Editing a nanobody against ubiquitin-related modifier 1 homolog

The target was ubiquitin-related modifier 1 homolog from Cucujiformia: MKVNCEYGGGCDLLFGTKQETYELPSSSTAWTVGELLLWLAEKHLKTTQENFLQGDSVRPGILVMINEMDWELLDTTNYVLKENDTVIFFSTLHGG

The starting binder was this nanobody, numbered sequentially along its chain: QVQLQESGGGLVQAGGSLRLSCAASGGTSSIYGVGWFRQAPGKEREFVAASRWRGDTTYYADSVRGRFTISRDNAKNTVYLEMNSLKPEDTAVYYCAASVRIGSDDDPRGLELFWGQGTQVTVSS

Here is the predicted structure of the unmutated complex.
Amino acid sequence: MKVNCEYGGGCDLLFGTKQETYELPSSSTAWTVGELLLWLAEKHLKTTQENFLQGDSVRPGILVMINEMDWELLDTTNYVLKENDTVIFFSTLHGG
Amino acid sequence: QVQLQESGGGLVQAGGSLRLSCAASGGTSSIYGVGWFRQAPGKEREFVAASRWRGDTTYYADSVRGRFTISRDNAKNTVYLEMNSLKPEDTAVYYCAASVRIGSDDDPRGLELFWGQGTQVTVSS
């Protein structure tokens, strides 16, 4: 399953890119955004996980959008990913 | 500033139907998405359904898929939730929500989520 991830506001520094399309490993169950976060932190994050994750979610100050909608309007970490979904991670870094 | 007002809640017997409405006013041209959430007593607010404001993409919680339908009338700035085959576990306060562009079009920090005050739905056996 393919998903498109975009990184901005400092998240691009955490991942070393502004955007990347990932082929998620096959699974017997559907992928959630929560599982995507863990997979990204394990496989693609260029820094410590605490710069991206807090608990089961993103670090405070990271905004998440799914297909141009704030994930808070969707089911946040429980949102079930669909083929070619776009997930945007945008950090509100201190000092700009 | 977007304001949201829900209506259409009430008491209904199990197996019955209700249609909730959510009227949006104030800056509605900046709405990007809309949704419904619910909160039962003693529980956390949970996702029910969402729709893009433009286009046909809709999303549903598994517990309501096939029974509830989200729709909208953009000319009236109104979002609907048609609830069919209602069950006692659907009893909750239902909240309308909207994702609204407050800042510049190219700045994700310019999106904000607005909430209505809620409408009570009670499903009796």

All structures and effects on binding were computed predictions, and none was measured.

Trial 1 made G33A in the binder's CDR1, and predicted recognition of the target was poorer. G33 had grazed target M69 and L73, and with alanine there the complex could not be modelled reliably. Even a methyl group may have been too much, or the backbone may have needed glycine's flexibility. The starting design remained the template, the leading design on which each trial was built and against which it was judged.

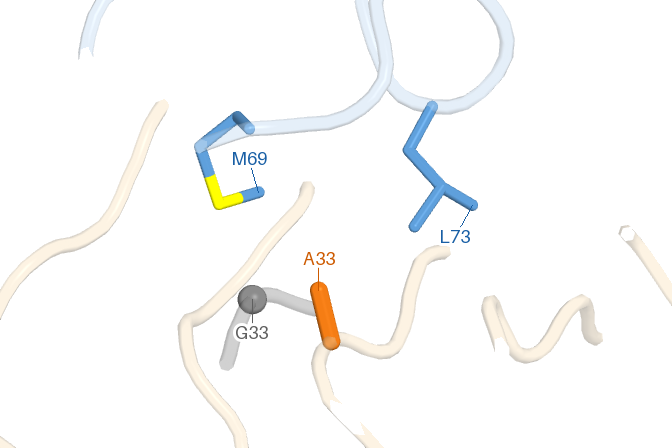
Binder G33A near target M69 and L73, with the old side chain in gray, the new in orange and target residues in blue. Dashes in these pictures mark polar contacts in a single prediction; the text counts only contacts that most of the models share.

Trial 2 placed R109W in CDR3, and predicted binding stayed about level with the template. The arginine had lain against target L63, F90 and T92, whereas tryptophan reached only F90. Elsewhere, binder Y32 met target M65, binder F47 met target L73, and binder S99 formed a hydrogen bond to target D70. These gains may have offset the losses. The edit was not kept.

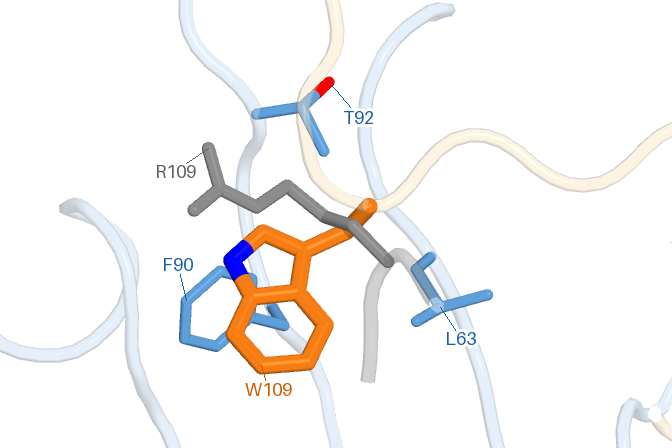
Binder R109W with target L63, F90 and T92.

Trial 3 combined D56S in CDR2 with S99A and D105S in CDR3, and the calculation suggested essentially unchanged binding. Positions 56 and 105 made no lasting contact before or after. A99 kept the serine's faint contact with target L73 but not with D70, and binder F47 gained contact with L73. Removing two acidic groups that lay off the interface showed no net benefit in this combination, and the template stood.

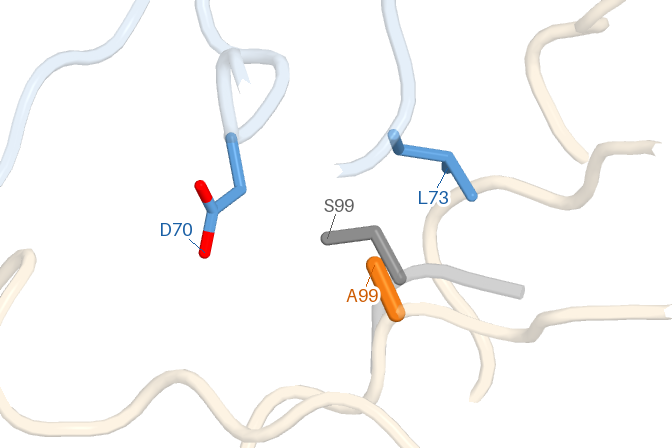
Binder S99A with target D70 and L73.

Trial 4 introduced D107Y in CDR3, and with it in place, predicted binding was stronger than the template's. The aspartate had only brushed target F90, while tyrosine settled against target M65, E68 and I88. An uncharged ring probably suited the nonpolar strand residues M65 and I88 better than a carboxylate did. This variant became the template.

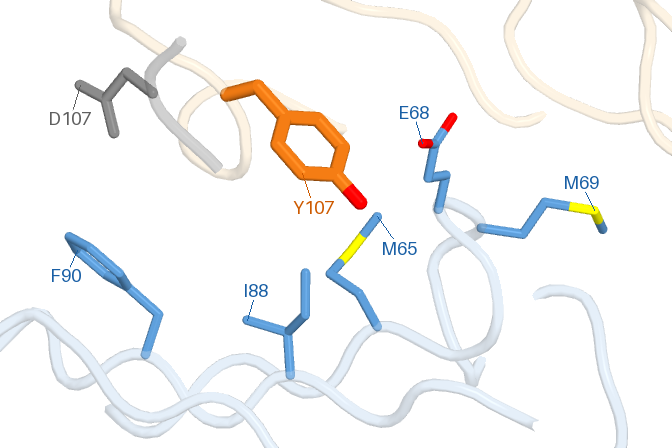
Binder D107Y with target M65, E68, M69, I88 and F90.

Trial 5 paired E112L and L113V in CDR3, and predicted recognition was better. Position 112 had no stable contact in either form, and the shorter V113 only skimmed target E72 and L73, where leucine had rested. Binder Y32 and Y59 gained hydrogen bonds to the backbone of target E68 and N67, respectively, and binder A50 met target L73. Binder Y59, Y107 and R109 lost contact with target Y79, M65 and F90, respectively. The edited residues' own contacts did not explain the gain, and neither edit could be credited alone. Both were carried forward.

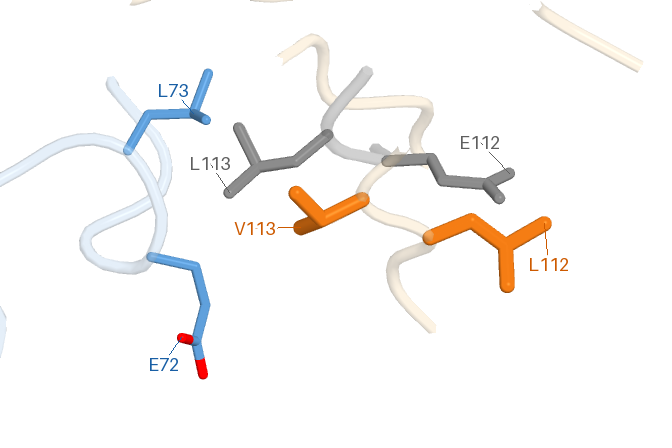
Binder L113V and E112L with target E72 and L73.

Trial 6 tested R101N in CDR3, and predicted binding fell below the template's. R101 had lain along target M65 and formed a salt bridge with target D70. The short, neutral asparagine did neither, which likely accounted for the decline. Binder P108 also lost target L63 and F90, and binder Y59 traded its hydrogen bond to target N67 for contact with Y79. R101 was retained.

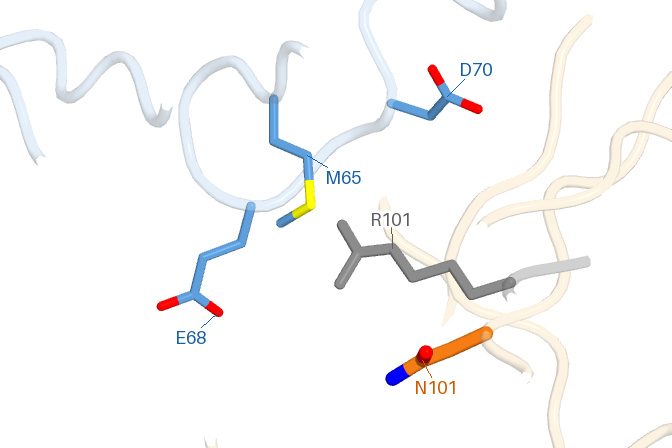
Binder R101N with target M65, E68 and D70.

Trial 7 combined A50W in CDR2 with P108Y in CDR3, and modelling suggested much poorer binding. A50 had sat against target L73, and P108 against target L63 and F90. The variant gave no trustworthy bound structure. Either large ring could have crowded the interface, and losing proline could have loosened the loop, but the effects could not be separated. Both edits were dropped.

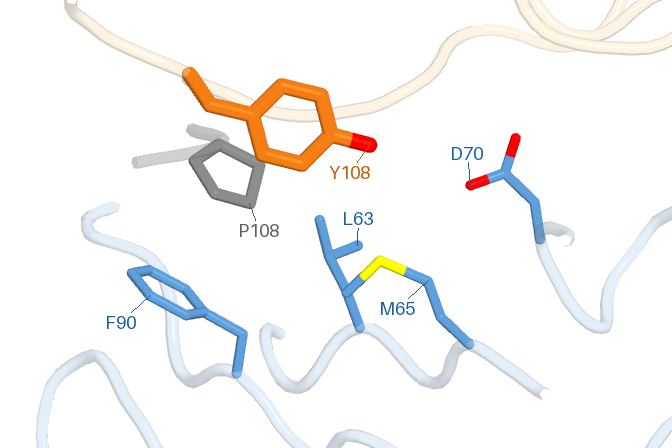
Binder P108Y, laid onto the earlier design's pose, with target L63, M65, D70 and F90.

Trial 8 brought back G33A together with S99K, and predicted binding was far weaker than the template's. G33 had lightly contacted target M69 and L73, while S99 had hydrogen-bonded to target D70 and rested against L73. Lysine might in principle have paired with D70, but no dependable complex emerged. G33A had already unsettled the complex in trial 1, so lysine's share was unclear. Neither edit was kept.

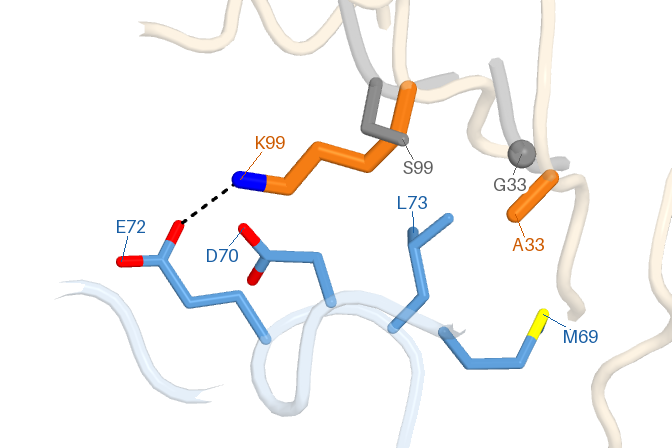
Binder S99K and G33A with target M69, D70, E72 and L73.

Trial 9 made S99G, and predicted recognition was better. Glycine gave up the serine's hydrogen bond to target D70 and only grazed target L73. Binder Y32 moved its hydrogen bond from the backbone of target E68 to that of D70 and gained contact with M69. Binder R52 exchanged contact with target M69 for a hydrogen bond to the backbone of N67, and binder A50 eased away from target L73. Removing the side chain may have let the neighboring loops seat more favorably. This became the template.

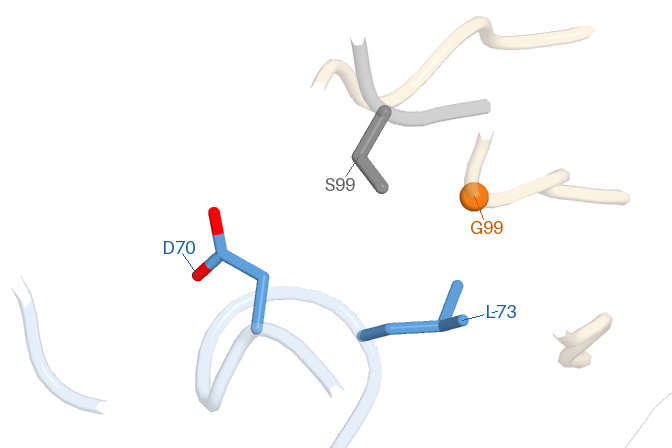
Binder S99G with target D70 and L73.

Trial 10 put Y59N into CDR2, and predicted binding went down. The tyrosine had covered target M69, L74 and Y79. Asparagine kept L74 and formed hydrogen bonds to target Y79 and K82. Binder R52 regained target M69, but the hydrogen bonds from binder Y32 and R52 to the target backbone disappeared, as did binder P108's contact with target M65. The new polar contacts apparently could not replace the ring's broad surface. Y59 stayed.

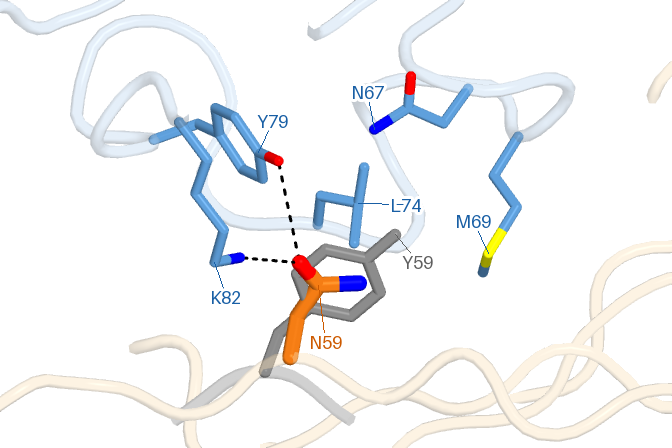
Binder Y59N with target N67, M69, L74, Y79 and K82.

Trial 11 tested A50L, and the calculation suggested poorer binding. Alanine had only brushed target L73 and L74, whereas leucine pressed against both and against M69. Binder R52 also gained target M69, but binder R109 lost target F90. Although leucine matched its nonpolar neighbors, its bulk may have shifted the binder at a cost elsewhere. The edit was discarded.

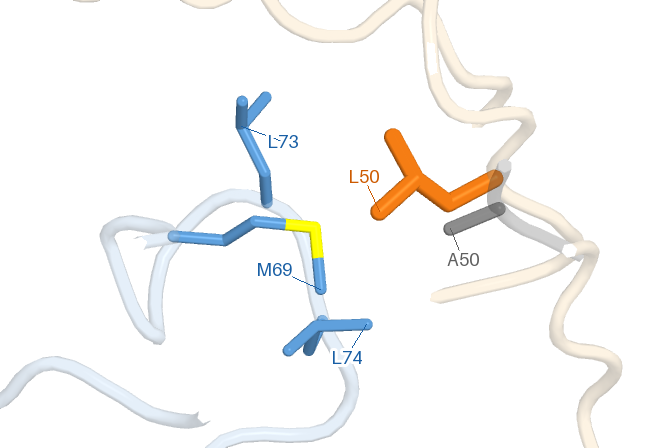
Binder A50L with target M69, L73 and L74.

Trial 12 combined D56S, Y107S and V113L, and with these in place, predicted binding was stronger than the template's. Position 56 remained off the interface. Y107 by then only skimmed target M65, E68 and I88, and serine instead lay against target F90. The restored L113 again rested on target E72 and L73, and binder L111 gained contact with target D70. Fuller coverage of the target's helix may have helped, but no edit was isolated. All three entered the template.

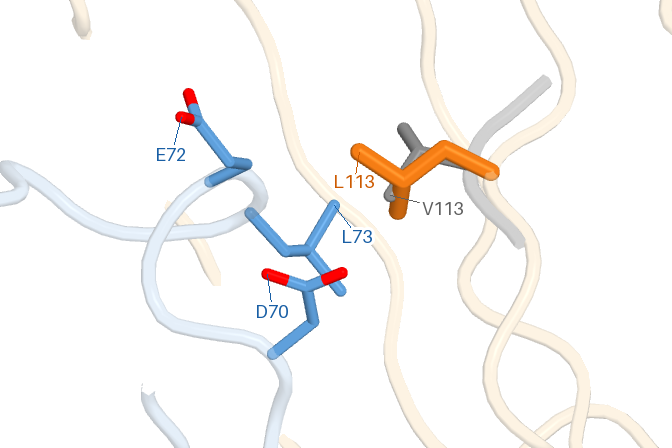
Binder V113L with target D70, E72 and L73.

Trial 13 made L113F, and predicted recognition was poorer. Phenylalanine met the same target residues as leucine, E72 and L73, so the contacts did not explain the decline. A rigid, flat ring may have fitted the helix less well than a branched aliphatic chain. L113 was kept.

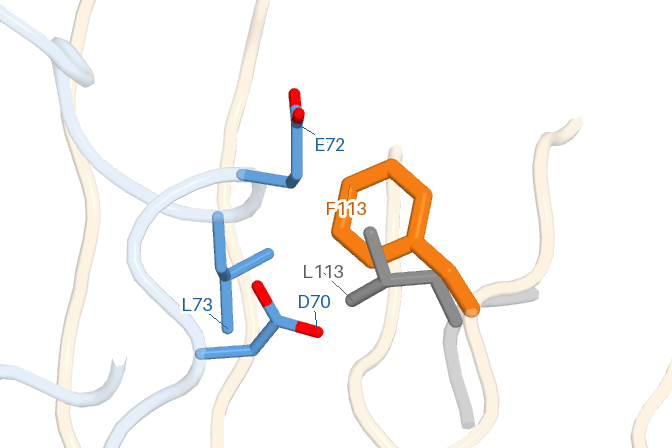
Binder L113F with target D70, E72 and L73.

Trial 14 introduced A50F, and predicted binding dropped far below the template's. Alanine had sat at the edge of target L73 and L74, and with phenylalanine the binder could not be placed with confidence. Together with the leucine and tryptophan variants, this suggested little spare room at position 50. The template stood.

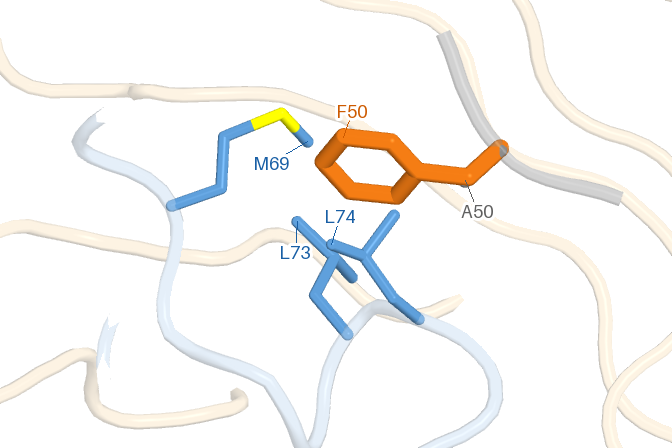
Binder A50F, laid onto the earlier design's pose, with target M69, L73 and L74.

Trial 15 paired G35I in CDR1 with L111V in CDR3, and modelling suggested much poorer binding. G35 had grazed target L73, and L111 had lain against target M65 and D70. No reliable complex was obtained. Isoleucine may have crowded L73, or valine may have fallen short of leucine's partners. Neither could be blamed alone, and both were dropped.

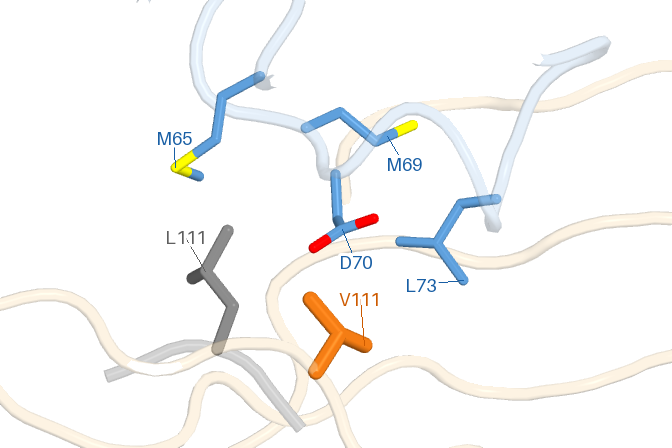
Binder L111V with target M65, M69, D70 and L73.

Trial 16 tested R109L, and with it in place, predicted binding was far weaker than the template's. Arginine had rested against target F90, and the leucine variant had no convincing bound arrangement. Tryptophan had been tolerated here on the starting design, so charge alone was an unlikely explanation. A long side chain with a flat end may have suited the F90 ring, although the templates differed. R109 stayed.

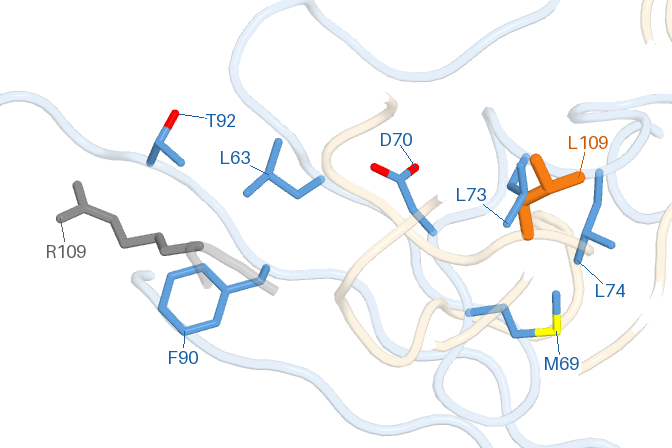
Binder R109L, laid onto the earlier design's pose, with target L63, M69, D70, L73, L74, F90 and T92.

Trial 17 made G99T, and predicted recognition was much poorer. Glycine had made only faint contact with target L73, and threonine left the binder's placement uncertain. Serine and alanine had been accommodated in earlier designs, so threonine's branched side chain probably exceeded the available space. G99 was retained.

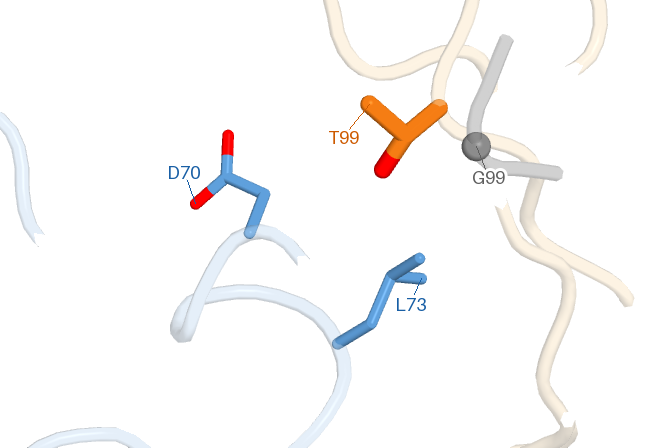
Binder G99T with target D70 and L73.

Trial 18 introduced Y59R, and predicted binding went down. Arginine lay against target Y79 and K82, hydrogen-bonded to Y79 and formed a salt bridge with target D85. However, it lost the tyrosine's contacts with target M69 and L74 and brought positive charge close to K82. As with asparagine, polar gains seemed not to repay the lost ring. The edit was not kept.

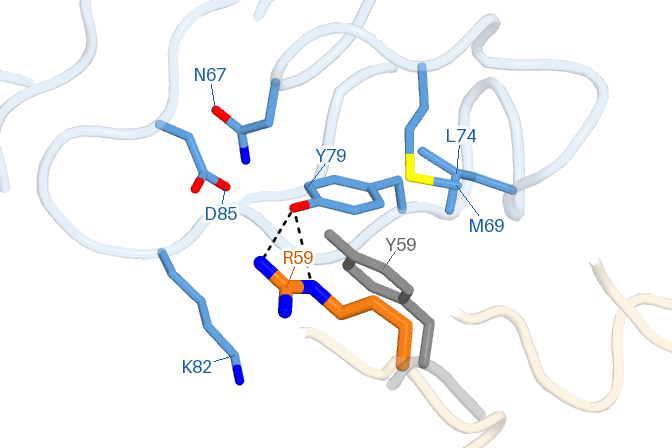
Binder Y59R with target N67, M69, L74, Y79, K82 and D85.

The best design overall came from trial 12. It differed from the start by D56S, S99G, D107S and E112L, and it was predicted to bind far better, with a confidently modelled interface.

Final sequence: QVQLQESGGGLVQAGGSLRLSCAASGGTSSIYGVGWFRQAPGKEREFVAASRWRGSTTYYADSVRGRFTISRDNAKNTVYLEMNSLKPEDTAVYYCAAGVRIGSDDSPRGLLLFWGQGTQVTVSS

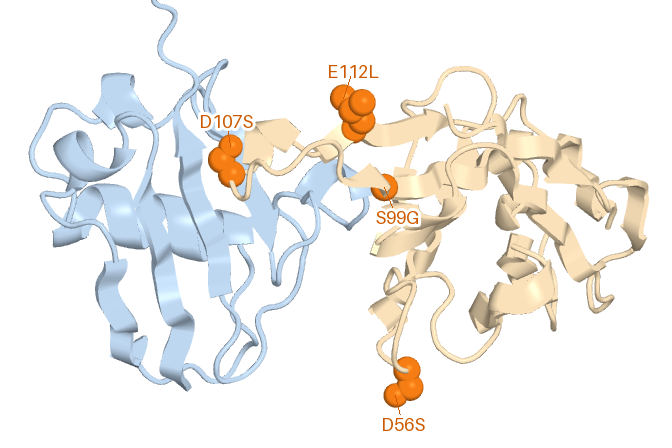
The whole final complex, with the target in pale blue, the binder in pale orange and side chains that differ from the start as orange spheres.

The predictions favored a binder that covered the target's nonpolar surface without crowding it. On the helix side, binder L113 met target E72 and L73, while framework F37 met L73 and framework F47 met L74 and D75. Leucine was preferred to phenylalanine at 113. In CDR2, the aromatic Y59 spanned target M69, L74 and Y79 and outperformed both polar replacements. Binder Y32 and R52 supplied hydrogen bonds to the backbone of target D70 and N67, respectively, with Y32 also covering M69.

On the strands, binder P108 lay against target L63, M65, I88 and F90, supported by S107 and R109 at F90 and by L111 at M65 and the loop residue D70. The predictions favored an uncharged residue at 107 and arginine over leucine at 109. They also preferred arginine to asparagine at 101, although its salt bridge to target D70 was not among the final contacts.

Near target L73, the predictions favored very small binder residues: glycine at 33 and 99, alanine at 50 and, on weaker evidence, glycine at 35. The main things to avoid were added bulk at these positions and trading the ring at 59 for polar contacts.